Substitutions in a nanobody against ribonuclease VapC

The target is ribonuclease VapC from Actinomycetota.

Target sequence: MIVVDASAIANMLVYADGRGRKARAIMGRDTEWAAPEHWKAEVFSVLRGLVLGGKLTHDHGAGALSRIPRLGVDHVSLDPLLPRMWQLRSAVSGYHAAYVALAEARDLTLVTADARLARAAARYCRIELAS

Starting nanobody, numbered sequentially along the chain: QGQLVESGGGLVQPGGSLRLSCADAGDIFSSSIMAWYRQAPGKERELVARIGSPGRLKYADFVKGRFTISRDNAKSTLYLQMNSLKPEDTAMYYCARIDLNSGGQIYWGQGTRVTVSA

A model of the two together, with the target as the first chain:
Amino acid sequence: MIVVDASAIANMLVYADGRGRKARAIMGRDTEWAAPEHWKAEVFSVLRGLVLGGKLTHDHGAGALSRIPRLGVDHVSLDPLLPRMWQLRSAVSGYHAAYVALAEARDLTLVTADARLARAAARYCRIELAS
Amino acid sequence: QGQLVESGGGLVQPGGSLRLSCADAGDIFSSSIMAWYRQAPGKERELVARIGSPGRLKYADFVKGRFTISRDNAKSTLYLQMNSLKPEDTAMYYCARIDLNSGGQIYWGQGTRVTVSA
């Protein structure tokens, strides 16, 4: 089992280049994926930003969105993670603290395409950079 | 991408059993996420069971231990053993392959019909 963040999932869904191939290769080695319960909203936000920024077509973005419900990512409640997320608040920004807390709590590798998250989180859990 | 061909559907009485098979003519079966879905008349297609690579199993709540998903990677074949069948299990059953190399595209079979009636 691996923890997959929104950047890795988005790259797997939408990119045909090295970013997509690397995310798919890592996720394909272990298809038991976990994420915090808000992960779908985060992936949606990434897709929306790419479409509005002109980096995806509307049709490509809609196609990627339609695949999210069927990936079978295990979502995890934030409730047991919140105390640790608070402790991490100065080291890890935004919703990223939930992914780090989950990976740490379950002794799982965190897969991310975000190099800043990878550097910030390396002290707390095993990291695999998918970019 | 390969073709998915379901078989083993039919008419059975309540409490009966069926074994569904899905043959994958493609060459990516062993590395793919495989699943069974079903669709009853007037309802949305719903997950029945999913098997990953490596083989973590997930079942819909309505299965309640009655069905078993399995795969034979050497034969590129997905199975669904259905026991203790109920009239509510009457549906078209679809094999699905989720292909990570295509960005998580889902490939559907044509389906096999299961009818559970007295």

Every structure and every change in binding described here is a computed prediction, not a measurement.

1. In which direction does the binder substitution S53I move binding, with the starting design as the reference? Result: Downward; predicted binding deteriorates sharply. In the reference, S53 of CDR2 hydrogen-bonds through its backbone to target T31, whereas the variant cannot be placed reliably on the target. Isoleucine could in principle keep a backbone bond, so that contact does not explain the loss.

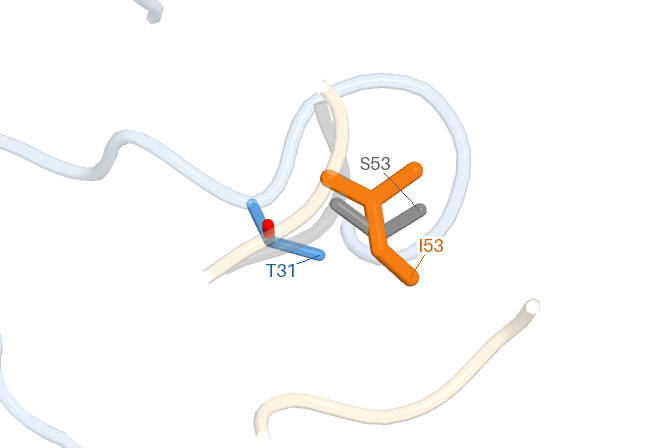
S53I laid onto the reference pose, with the old side chain in gray, the new one in orange and target T31 in blue. These views use one predicted model apiece and draw its polar contacts as dashes; the description keeps to bonds found in a majority of the models.

2. Does G104L make this a better or a worse binder? Result: A far worse binder, by prediction. G104 in CDR3 only grazes target M12 and R67, and with leucine there, no convincing complex emerges. The loop may need glycine's small size or its unusual backbone freedom.

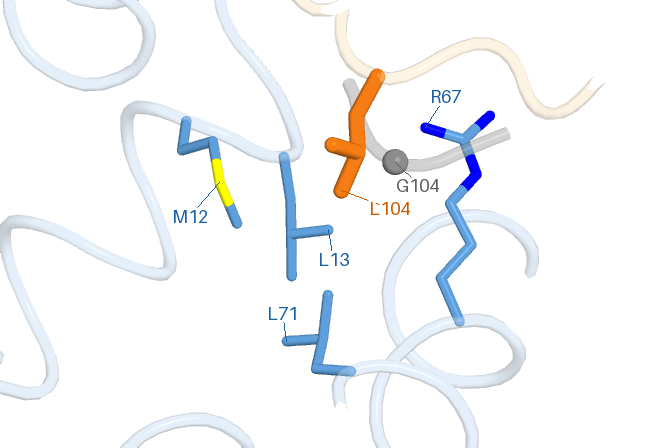
G104L, shown with target M12, L13, R67 and L71.

3. If you tried G104Q, what would you anticipate? Result: A steep decline in predicted binding. Glycine's light contact with target M12 and R67 again gives way to an uncertain placement. Since a polar side chain fares as poorly as a hydrophobic one, the likelier problem is bulk or loop shape.

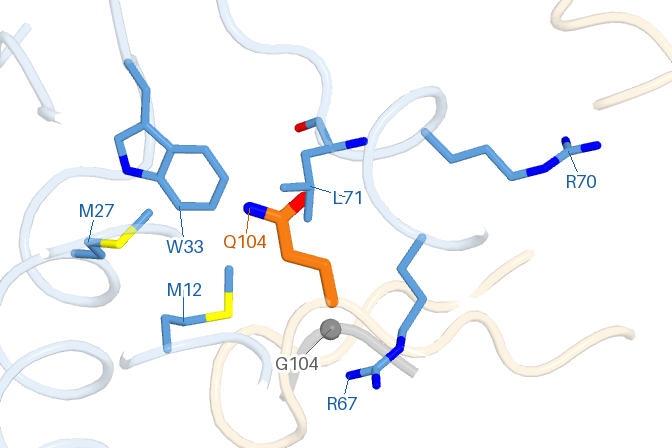
G104Q laid onto the reference pose, among target M12, M27, W33, R67, R70 and L71.

4. Up, down or flat: how does R50L+P54R+G103A affect binding? Result: Far down, as computed. In the reference's CDR2, R50 hydrogen-bonds to the backbone of target L71, and P54 brushes target R29, D30 and T31. In CDR3, the backbone of G103 bonds to target R67. The variant has no dependable binding geometry, and this trial cannot tell us which substitution is responsible.

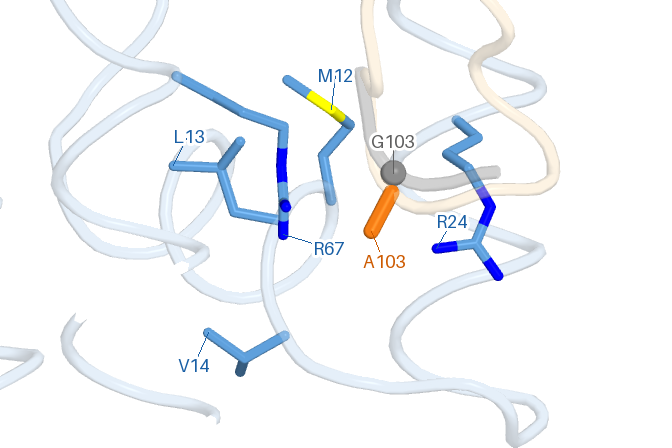
The G103A substitution, shown with target M12, L13, V14, R24 and R67.

5. What does G103Y do to target engagement? Result: Stronger engagement is predicted, and this variant becomes the reference. Tyrosine keeps the backbone hydrogen bond to target R67 and rests against target L13, A16 and R24, a surface glycine has no side chain to cover. Nearby, binder L100 gains contact with target M27 and loses its backbone bond to target R24. The added packing plausibly outweighs that loss.

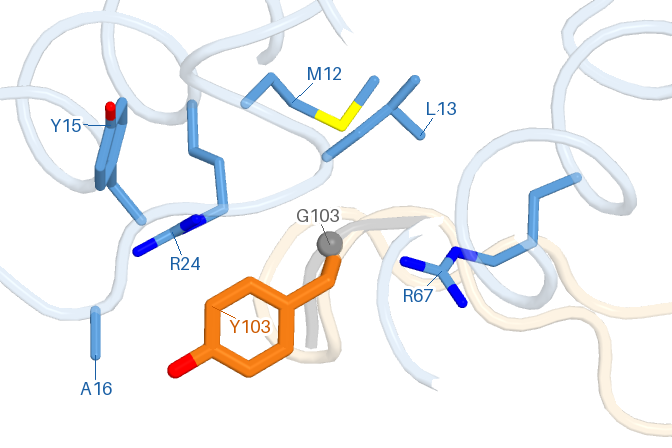
G103Y, shown with target M12, L13, Y15, A16, R24 and R67.

6. Relative to the reference, would K58Q raise or lower binding? Result: It is expected to lower it. K58 in CDR2 hydrogen-bonds to the backbone of target G72 and forms a salt bridge with target D74. Neutral glutamine preserves the hydrogen bond but loses the bridge, suggesting that the charge matters. A main-chain bond between binder S53 and target T31 also disappears and may contribute.

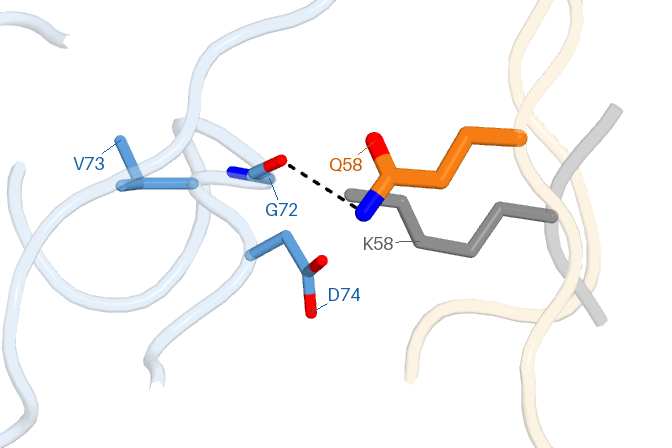
K58Q, shown with target G72, V73 and D74.

7. Which way does binding move with R50V? Result: Downward; modelled binding deteriorates greatly. In the current reference, binder R50 hydrogen-bonds to the backbone of target T31 and L71. Valine's short side chain cannot donate such bonds, which may be why the variant finds no credible position on the target.

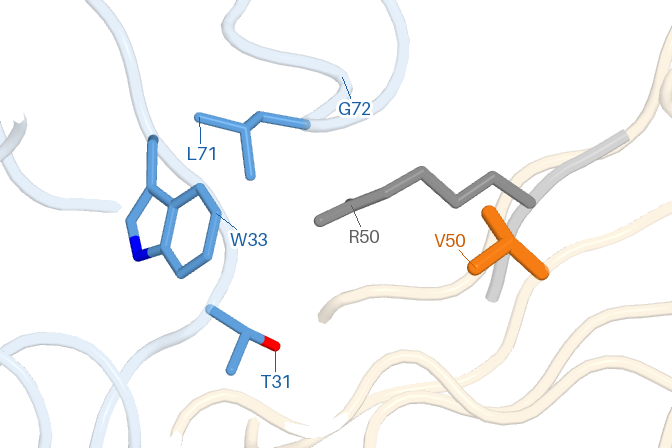
R50V, shown with target T31, W33, L71 and G72.

8. Would you judge Q105R a better or a worse binder? Result: A better binder in the prediction, and the new reference. Q105 in CDR3 scarcely reaches target R67, while arginine lies against it. This brings like charges close together, but arginines can stack their flat ends and long stems, so the extra contact may outweigh the repulsion.

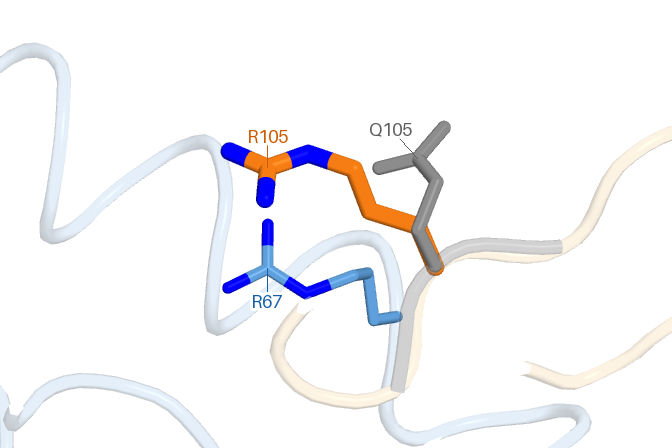
Q105R, shown with target R67.

9. What would you anticipate from S53I+R56A+I98L? Result: A predicted improvement, and all three substitutions enter the reference. Binder I53 retains serine's backbone hydrogen bonds with target T31 and adds packing against it. Binder A56 still touches target E32 but gives up arginine's salt bridges to target D30 and E32. In CDR3, I98 only skims target R70, whereas L98 settles against target L71. S53I alone does badly in the starting design, so its effect appears to depend on context, and no single substitution can take the credit here.

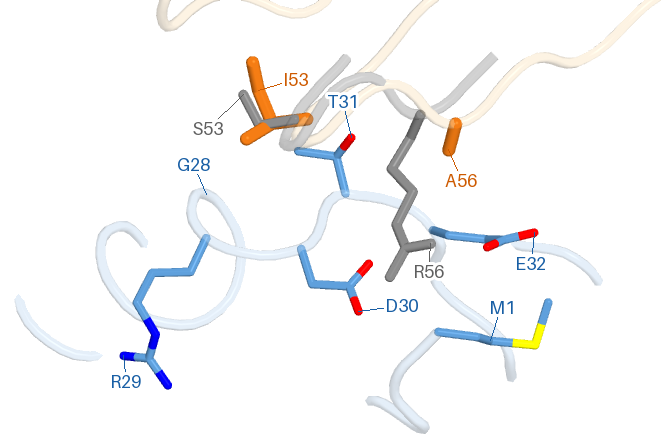
S53I and R56A, shown with target M1, G28, R29, D30, T31 and E32.

10. Is binding up, down or flat with L100Q? Result: Down, by a large predicted margin. L100 in CDR3 nestles against target M12, M27 and W33, and the glutamine variant yields no trustworthy complex. Burying a polar amide among methionines and a tryptophan probably strips it of water without offering enough in return.

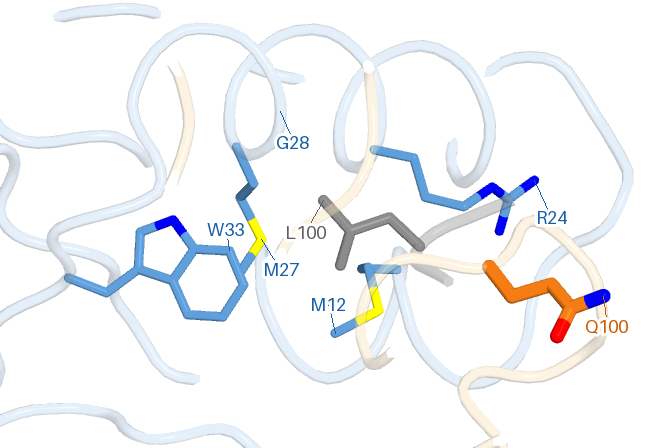
L100Q laid onto the reference pose, among target M12, R24, M27, G28 and W33.

11. What is the consequence of Y103Q for target engagement? Result: Weaker engagement is predicted. Glutamine keeps the contact with target L13 and the backbone bond to target R67, and adds a hydrogen bond to the backbone of target V14, but loses tyrosine's packing against target A16 and R24. Binder L100 regains its backbone bond to target R24 and lets go of target M27. Broad packing seems worth more here than extra hydrogen bonds.

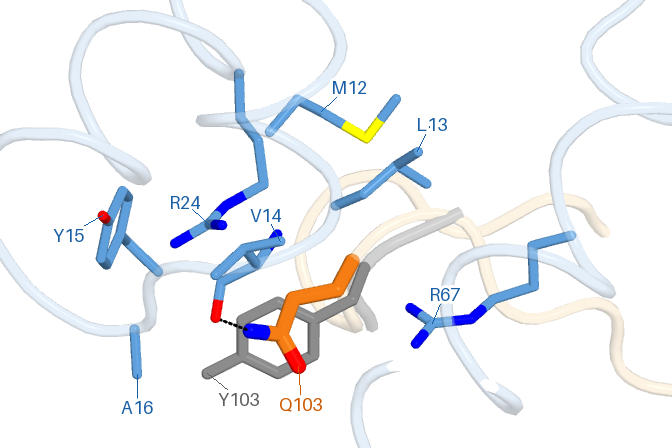
Y103Q, shown with target L13, V14, A16, R24 and R67.

12. Would I53K be expected to raise or lower binding? Result: Neither; predicted binding stays about the same, and the reference keeps I53. Lysine also leans against target T31 and holds a backbone hydrogen bond to it, although the bond between the two main chains is lost. Binder L98 gains contact with target W33. Lysine's hydrocarbon stem may stand in for isoleucine.

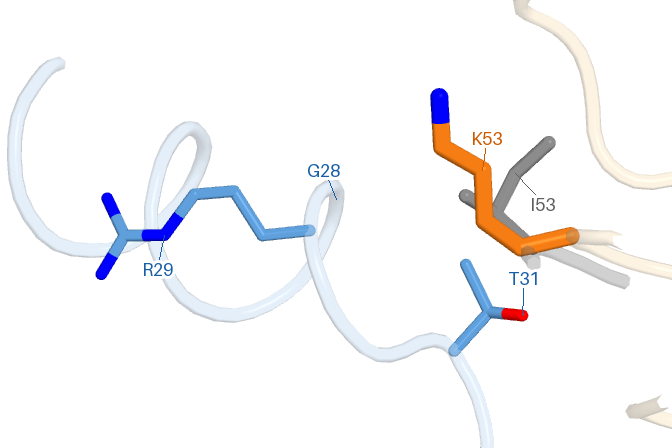
I53K, shown with target G28, R29 and T31.

13. In which direction does L100F shift binding? Result: Downward; computed binding deteriorates severely. Leucine's fit against target M12, M27 and W33 is replaced by a complex too uncertain to interpret. Phenylalanine is hydrophobic too, so the site apparently selects for size and shape as well.

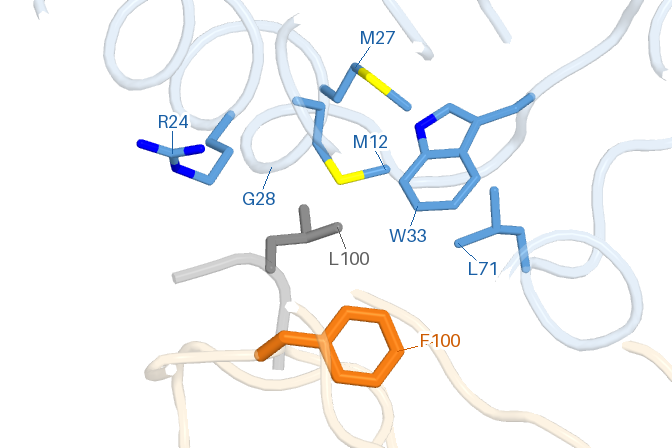
L100F laid onto the reference pose, among target M12, R24, M27, G28, W33 and L71.

14. Does L100Y give a better or a worse binder? Result: A much worse one, by prediction. No reliable arrangement emerges for this variant either. Together with glutamine and phenylalanine, tyrosine suggests that the patch formed by target M12, M27 and W33 prefers a medium-sized aliphatic side chain.

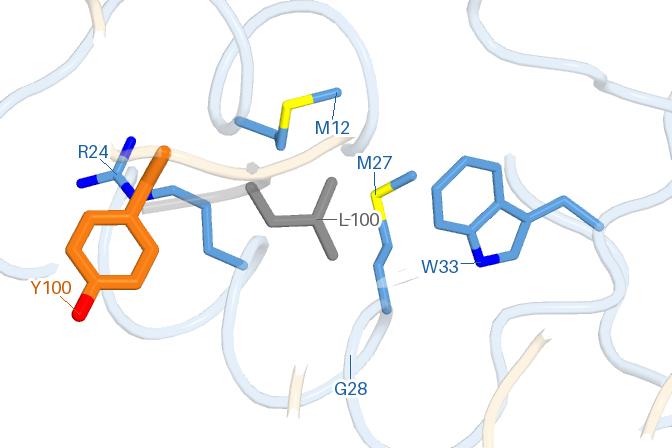
L100Y laid onto the reference pose, among target M12, R24, M27, G28 and W33.

15. If you tried N101Y, what outcome would you expect? Result: Essentially no change in predicted binding, so the reference stands. N101 in CDR3 makes only glancing contact with target R24. Tyrosine lies more fully against that residue, and binder Y103 picks up contact with target V14. The contacts do not explain why this added packing brings no benefit.

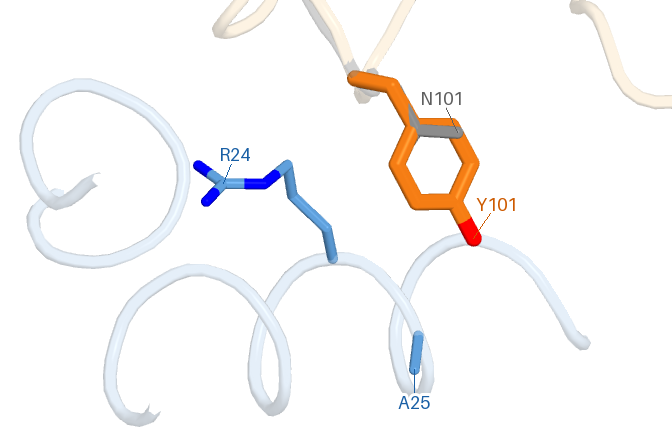
N101Y, shown with target R24 and A25.

The best design overall carries S53I+R56A+I98L+G103Y+Q105R. It is predicted to bind far better than the start, and its interface is modelled with confidence.

Final sequence: QGQLVESGGGLVQPGGSLRLSCADAGDIFSSSIMAWYRQAPGKERELVARIGIPGALKYADFVKGRFTISRDNAKSTLYLQMNSLKPEDTAMYYCARLDLNSYGRIYWGQGTRVTVSA

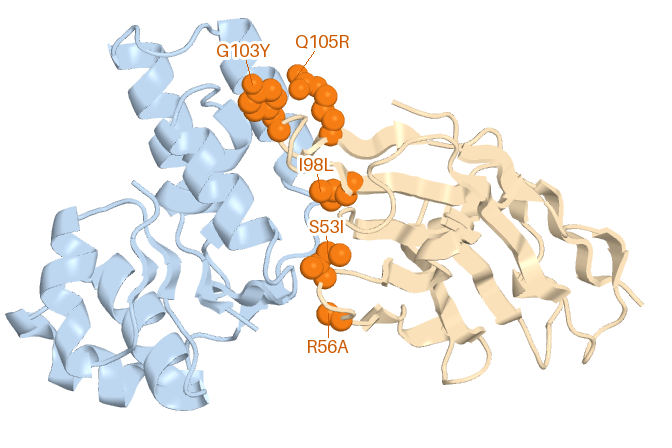
The whole final complex, with the target in pale blue, the binder in pale orange and the side chains that differ from the start as orange spheres.

What, then, does this target want from a binder? In CDR3, the predictions favor leucine at 100 against target M12, M27 and W33, tyrosine at 103 across target L13, A16 and R24, glycine at 104, and arginine at 105 alongside target R67. In CDR2, they favor long, positive side chains at 50 and 58: arginine to reach the backbone of target T31 and L71, and lysine to pair with target D74.

Binder I53, A56 and L98 are favored as a set, with lysine a comparable choice at 53 in that setting. The modelled interface also includes binder I33 against target T31 and W33, and binder Y37, I106 and W108 around target R70, though no trial tests these positions.

The predictions argue against glutamine or an aromatic ring at binder position 100, bulk at 104, a short hydrophobic side chain at 50 and loss of the charge at 58. They also caution against choosing a substitution simply because it adds a contact, or assuming that its effect carries over from one background to another.